# Substitutions in a minibinder against a bacterial DUF5618 protein

The starting design is an 86-residue minibinder whose three helices lie against a mostly helical surface of its target, a bacterial DUF5618 domain-containing protein.

Target sequence: MKELVRYLDNAKELLRKSPIEGNHYTDEKYVKSACGVAYLGVLKAIEEHLLKKGLTKKELPKKVEEYRNALQKYVSVHNGKLLKEFDDLYDELHIAGYYRGLLHRVDIVKGALKSAEEFIEELK

Starting design: LSEEEKEAEYSAHLDAFADAFEALRLGFLADVEAKTGITAEGYSNIDKLNPSAETLSTIQDITDDFDALYAETMERLMEEHDEANQ

Predicted starting complex, target first:
């Protein structure tokens, strides 16, 4: 819990380093890194949950598909909602926000971080 | 350390995160271009390129490789930050 909050706090502080003009962040480096850090917080939350379920560190996922499979198998066996939320976070934070660098609007970026926070809270 | 010096140290550490993430991102884009011919700008607009399934699979393999470097690098930087502030 404290470590997971630290990932999100660092992401929020990175966002604060970017100037804002109107409703857009202007320094893409800080937005991209904030999205990357927030996504790592999501992965860490999944890993901590799997460890509580009895997986060893060697059994933890390493690729996105393995994280998806682990959520389906150990966390959300009969409910696809968490899996859908993970897929949305991966697409928005990790791919669109970080790798592609497409997120610039303040409300969209803050909303994505809020979604990550809510996913982490659900997985506790 | 003074409060102002602690804030400067934290700020510098956050800049190290941002720089590390950007360096890895640029490495990812370079690998994508080397293996697929898709430029960084093309990758940012990849939906408009309608790439083949083989190309998408290659990009996913590169993404998986760089994701492993990310997790490892970020955990190391987080640990170094925590040690420096003890």
């Amino acid at each position: 819990m404290k470590e997971l909050v630290r990932y999100l706090d660092n992401a929020k502080e990175l966002l604060r380093k970017s100037p804002i003009e109107g409703n857009h962040y202007t320094d893409e480096k800080y937005v991209k890194s904030a999205c990357g850090v927030a996504y790592l917080g999501v992965l860490k939350a999944i890993e901590e949950h799997l460890l509580k379920k009895g997986l060893t560190k060697k059994e933890l996922p390493k690729k996105v598909e393995e994280y998806r499979n682990a959520l389906q198998k150990y966390v959300s066996v009969h409910n696809g909602k968490l899996l859908k939320e993970f897929d949305d976070l991966y697409d928005e934070l990790h791919i669109a926000g970080y790798y592609r660098g497409l997120l610039h609007r303040v409300d969209i970026v803050k909303g994505a971080l809020k979604s990550a926070e809510e996913f982490i809270e659900e997985l506790k | 350390l003074s409060e102002e010096e602690k804030e400067a140290e934290y700020s510098a550490h956050l800049d190290a995160f941002a720089d590390a993430f950007e360096a890895l991102r640029l490495g990812f884009l370079a690998d994508v271009e080397a293996k697929t011919g898709i430029t960084a700008e093309g990758y940012s607009n990849i939906d408009k390129l309608n790439p083949s399934a083989e190309t998408l699979s290659t990009i996913q393999d590169i993404t998986d490789d760089f994701d492993a470097l990310y997790a490892e690098t970020m955990e190391r930087l987080m640990e170094e930050h925590d040690e420096a502030n003890q």

Binder helix 1 pairs its acidic side chains with target K17, K29 and K32, and sets F21 against the target's S33, G36, V37, L40 and Y98. Helix 2 meets target Y99 and R100, while helix 3 runs past target Y99 and H94 toward Y7 and R6. All structures and binding effects here are computed, and none has been measured.

Each mutant is made from the running best and compared with it, beginning with the starting design.

## 1. D47G

What happens when binder D47, in helix 2, loses its side chain?

Prediction: D47G ranks about the same and is not kept. The aspartate forms a salt bridge with target R100, whereas glycine has no lasting contact. Binder F21 also loses touch with target L40. The salt bridge appears dispensable.

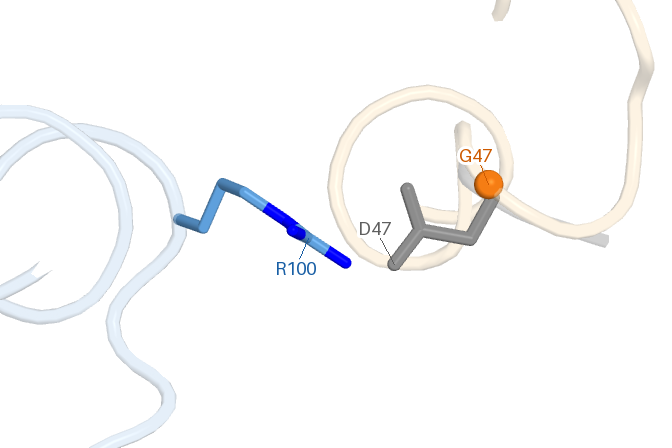
D47G beside target R100, with the old side chain in gray, the new one in orange and the target in blue. Dashes in these pictures mark polar contacts in a single prediction; the text goes by what most predictions agree on, which may be fewer bonds.

## 2. D15Y/F28V

How does helix 1 fare with tyrosine at 15 and valine at 28?

Prediction: D15Y/F28V ranks far worse and is dropped. Binder D15 has a salt bridge to target K17 and a hydrogen bond to target Y30, but tyrosine merely rests against Y30. Binder Y10 and L14 also lose contact with target N10. Valine still meets target Y99, as F28 does. The lost charge pairing is a plausible cause, though the smaller side chain at 28 may contribute.

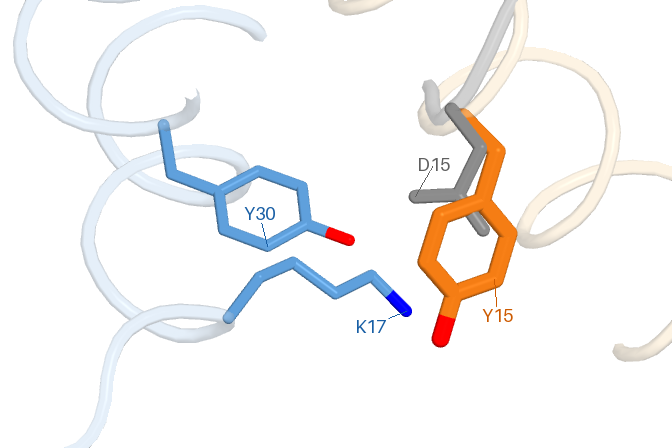
D15Y with target K17 and Y30.

## 3. S11D/S44A

What if binder S11 becomes aspartate and S44 becomes alanine?

Prediction: S11D/S44A leaves predicted binding essentially unchanged, so the starting design stays. In helix 1, a hydrogen bond to target K17 becomes a salt bridge. In helix 2, alanine keeps the backbone hydrogen bond to target R100 but lacks the hydroxyl that serine bonds to that residue's backbone. The effects may be small, or they may cancel.

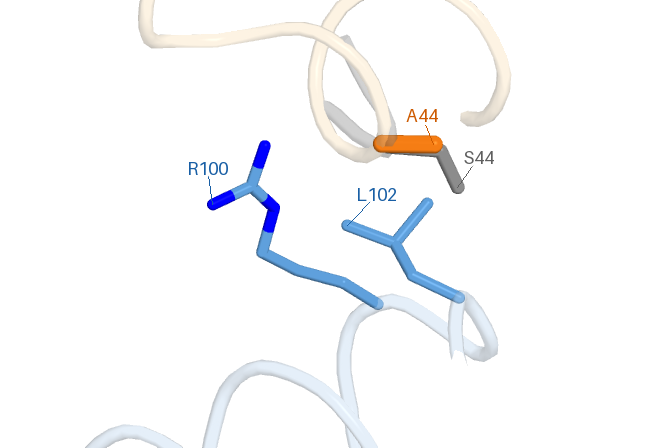
S44A near target R100 and L102.

## 4. D15P/L24A

What do proline at 15 and alanine at 24 do in helix 1?

Prediction: D15P/L24A is predicted to destabilize the complex and is set aside. Proline gives up the bonds to target K17 and Y30 and only grazes the latter. Binder position 24 hardly reaches target Y98 with either side chain. Losing D15 is again a likely cost, and proline can distort a helix, but neither substitution is tested alone.

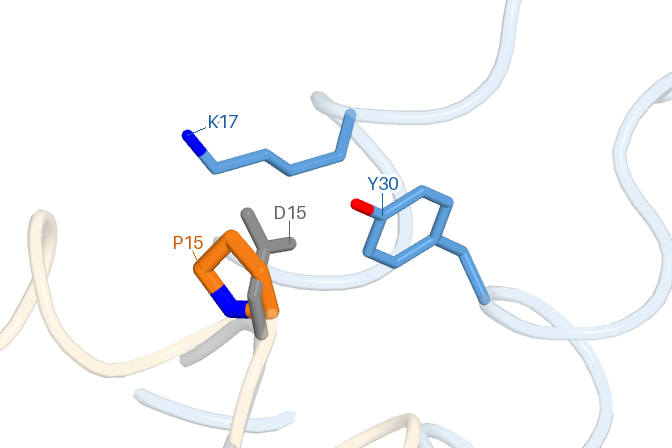
D15P alongside target K17 and Y30.

## 5. R25Q/F28W

How do glutamine at 25 and tryptophan at 28 suit helix 1?

Prediction: R25Q/F28W ranks lower, and neither substitution is retained. Glutamine replaces the close approach of like charges, binder R25 and target K32, with a hydrogen bond, but loses arginine's bond to the backbone of target Y98. Tryptophan stays against target Y99. Around that tyrosine, binder F66 and D67 gain contacts while binder Y43 loses its own. This reshuffling may cost more than the charge relief gains.

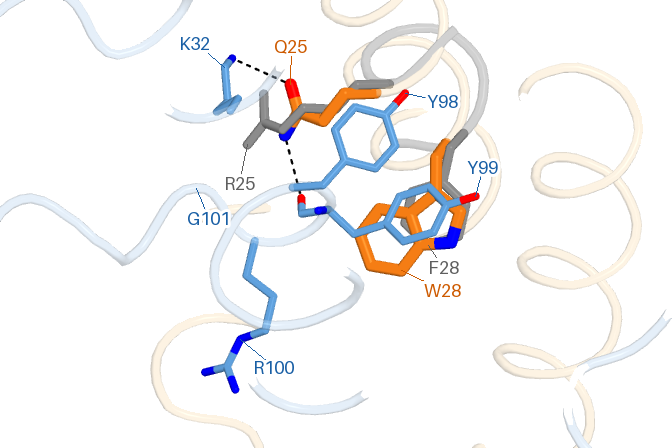
R25Q/F28W among target K32, Y98, Y99, R100 and G101.

## 6. A18W

What follows when binder A18, in helix 1, grows into tryptophan?

Prediction: With A18W, predicted binding is greatly reduced, and the alanine stays. A18 nestles against target K29 and Y30. Tryptophan keeps those neighbours, reaches target S33 and hydrogen-bonds to the K29 backbone. However, binder D19 loses its salt bridge to K29, and binder Y10 and D15 lose their hydrogen bonds to target N10 and Y30. The large ring probably wedges the helix away from its polar partners.

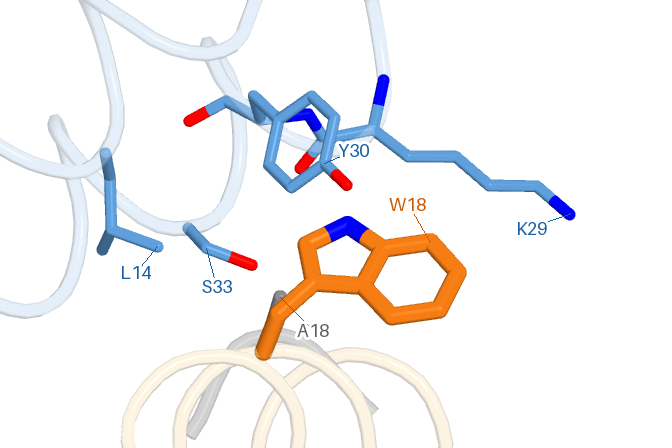
A18W with target L14, K29, Y30 and S33.

## 7. E22Q/S44A

What comes of neutralizing binder E22 while placing alanine at 44?

Prediction: E22Q/S44A is predicted to be harmless, with no gain to carry forward. Glutamine in helix 1 gives up the salt bridge to target K32 and leans on target K29. Alanine again keeps only the backbone hydrogen bond to target R100. The charge at 22 does not seem essential.

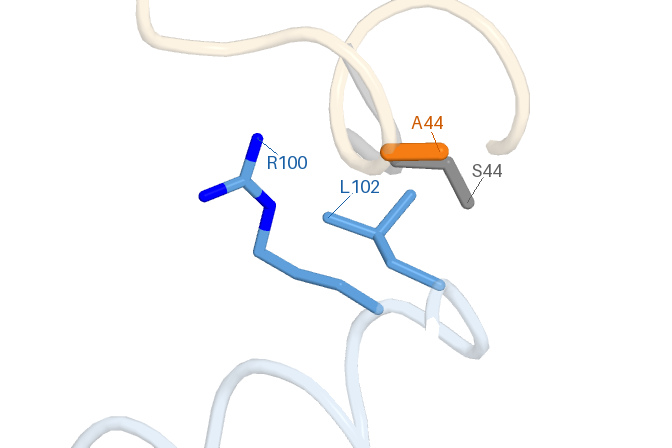
S44A with target R100 and L102.

## 8. S44V/N85L

How does the binder respond to valine at 44 in helix 2 and leucine at 85 in helix 3?

Prediction: S44V/N85L ranks better and becomes the running best. Valine retains the backbone hydrogen bond to target R100 and trades serine's side-chain bond for packing against that arginine. Position 85 has no persistent target contact before or after, and binder F21 slips off target L40. Valine may suit the arginine's nonpolar stem, or leucine may favor the helix, so neither can take the credit alone.

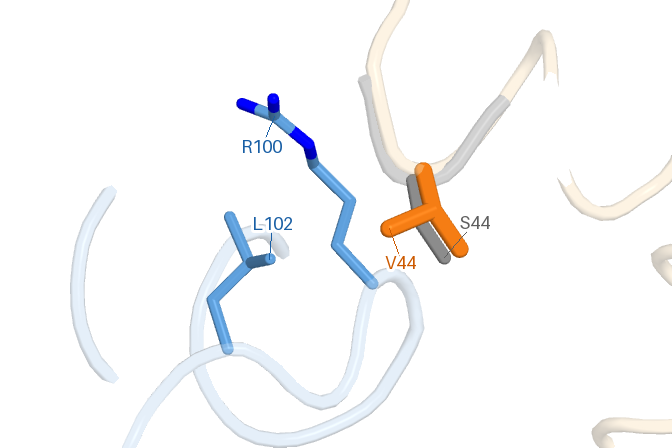
S44V beside target R100 and L102.

## 9. S11G

What is the effect of glycine at binder position 11, in helix 1?

Prediction: S11G ranks level with the running best and is not adopted. Serine's hydrogen bond to target K17 gives way to a faint contact. That bond seems to matter little, perhaps because binder D15 also engages the lysine.

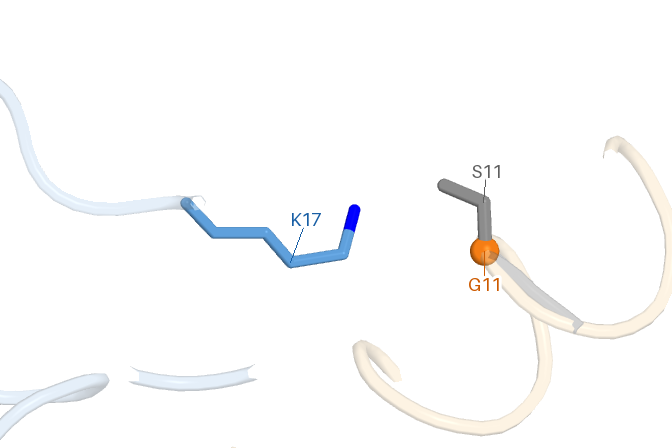
S11G next to target K17.

## 10. E22V/L24E

What if helix 1 carries valine at 22 and glutamate at 24?

Prediction: E22V/L24E is predicted to be harmful and is discarded. Valine exchanges the salt bridge to target K32 for contact with target K29, position 24 still only brushes target Y98, and binder M74 parts from target V37. Mutant 7 loses the same bridge without penalty, so that loss is a poor explanation. Valine's low helix propensity or the new charge at 24 could be responsible.

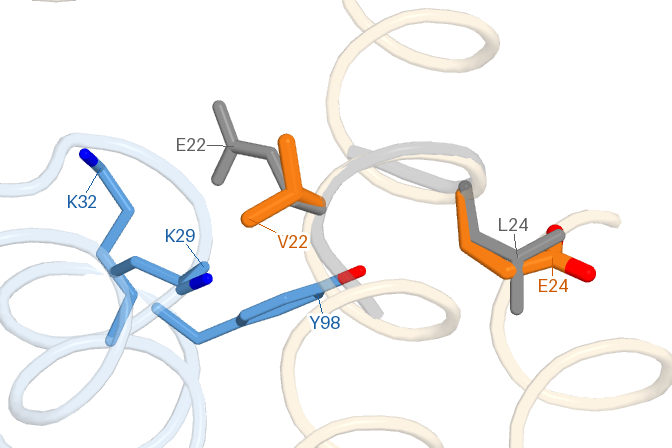
E22V/L24E with target K29, K32 and Y98.

## 11. K6E/F21M

Where does a mutant with glutamate at 6 and methionine at 21, both in helix 1, rank?

Prediction: K6E/F21M ranks about even with the running best, which stays. Binder position 6 remains clear of the target. Methionine preserves phenylalanine's contacts with target S33 and Y98, including the backbone hydrogen bond, and touches target G36 in place of V37. Binder M74 also loses V37. A flexible hydrophobic side chain apparently can stand in for the ring.

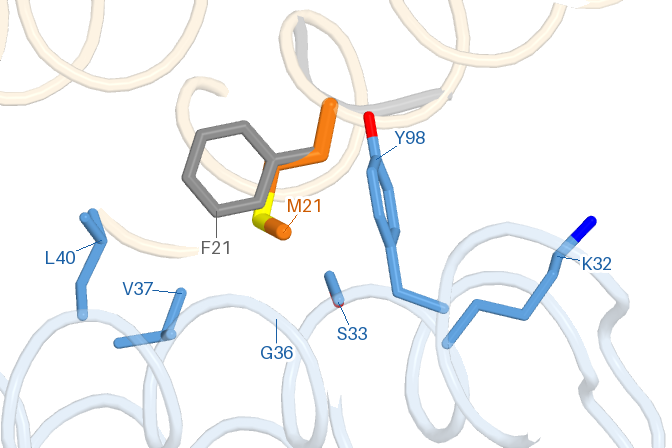
F21M among target K32, S33, G36, V37, L40 and Y98.

## 12. F66Y

What does adding a hydroxyl to binder F66, in helix 3, do?

Prediction: Predicted binding is about unchanged by F66Y, which is not kept. Either ring only skims target Y99, and the hydroxyl finds no partner on the target.

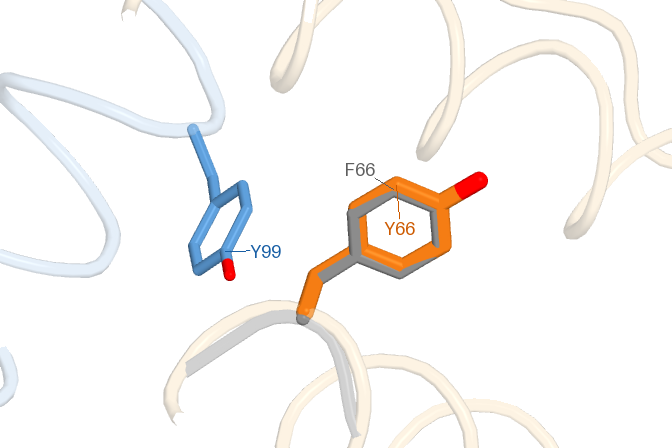
F66Y near target Y99.

## 13. Y43Q/D64Y

What happens with glutamine at 43 in helix 2 and tyrosine at 64 in helix 3?

Prediction: Y43Q/D64Y ranks far lower and is rejected. Binder Y43 lies against target Y99 and R100, while glutamine offers just a hydrogen bond to Y99. Tyrosine at 64 extends aspartate's contact with target K63 to V64 and E65. Other helix 3 contacts shift too: binder A68 gains target K62, and binder Q60 loses a hydrogen bond to target Y90. The missing ring at 43, the added bulk at 64 or both could explain the drop.

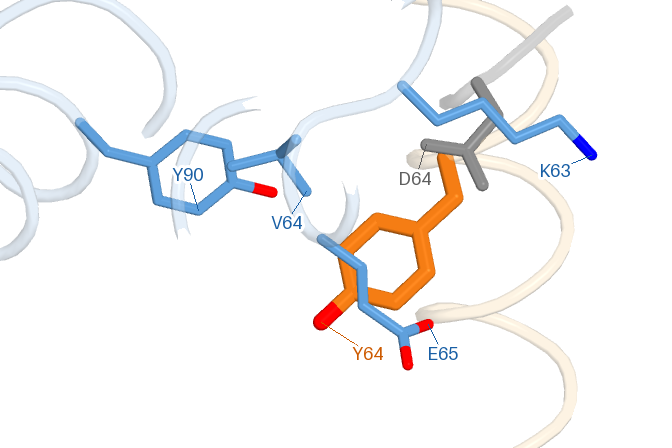
D64Y with target K63, V64, E65 and Y90.

## 14. V44A/T63E

How do alanine at 44 in helix 2 and glutamate at 63 in helix 3 compare with the running best?

Prediction: V44A/T63E ranks much the same, so V44 and T63 remain. Alanine loses valine's packing against target R100 but holds the backbone bond. Glutamate keeps threonine's contact with target Y99 and hydrogen-bonds to target Y90, which binder Q60 releases. Binder Y70 gains a hydrogen bond to target H94. Either the gains offset the losses, or valine's packing is worth little.

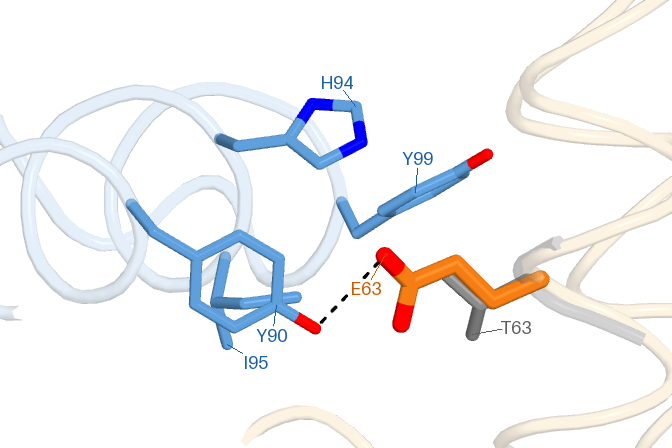
T63E amid target Y90, H94, I95 and Y99.

## 15. Y70L

What results from replacing binder Y70, in helix 3, with leucine?

Prediction: Y70L is predicted to stabilize the complex and joins the running best. Tyrosine sits against target H94 and Y98, whereas leucine meets target L40 and Y98. Binder F21 regains L40, binder E22 touches target K29, and binder D64 hydrogen-bonds to the backbone of target V64. The smaller, nonpolar side chain may fit this hydrophobic patch better and let the helices settle.

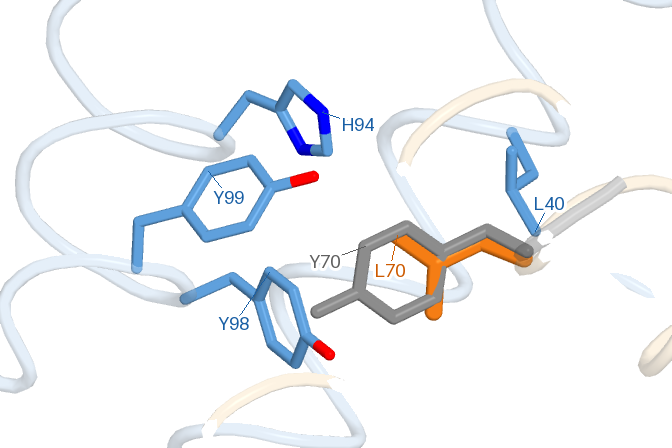
Y70L with target L40, H94, Y98 and Y99.

## 16. K48S

What if binder K48, in helix 2, becomes serine?

Prediction: K48S makes no appreciable difference to the ranking and is left out. Neither side chain holds a contact with the target. Binder R25 loses a hydrogen bond to the backbone of target R100, apparently at little cost.

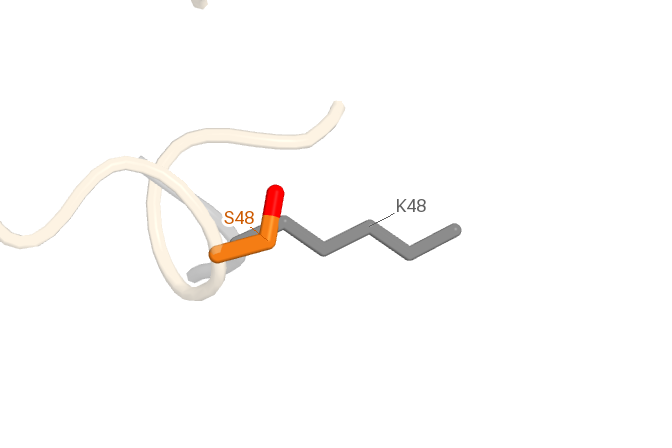
K48S, with no target residue near enough to be drawn.

## What does this target want from a binder?

The best design overall carries S44V/Y70L/N85L. It ranks far better than the starting design, and its interface is predicted with confidence.

Final design: LSEEEKEAEYSAHLDAFADAFEALRLGFLADVEAKTGITAEGYVNIDKLNPSAETLSTIQDITDDFDALLAETMERLMEEHDEALQ

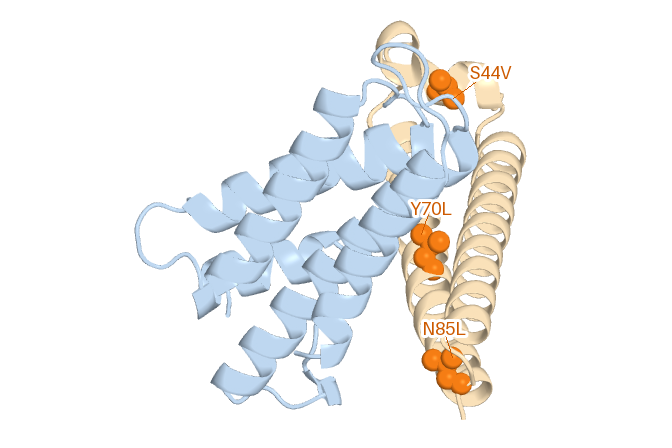
The final complex, with the target in pale blue, the binder in pale orange and the side chains of S44V/Y70L/N85L as orange spheres.

At the centre, the predictions favor hydrophobic side chains at binder positions 21, 70 and 74, covering target V37, L40 and Y98. Leucine outranks tyrosine at 70, and phenylalanine or methionine serves at 21. The case for M74 rests on its contacts alone.

Along helix 1, they favor a small residue at 18 and aspartate at 15, facing target K17 and Y30. Around target Y99 and R100, they favor keeping binder R25, F28 and Y43. The support for these three and for D15 comes from paired substitutions, as does the benefit of V44 together with L85, which lies off the interface. The polar contacts of binder S11, E22 and D47 appear more expendable.

The predictions argue most strongly against tryptophan at 18, D15Y/F28V and Y43Q/D64Y, and also against D15P/L24A, R25Q/F28W and E22V/L24E. On this surface, they favor side chains that fit without disturbing their neighbours over larger ones that add contacts of their own while displacing others.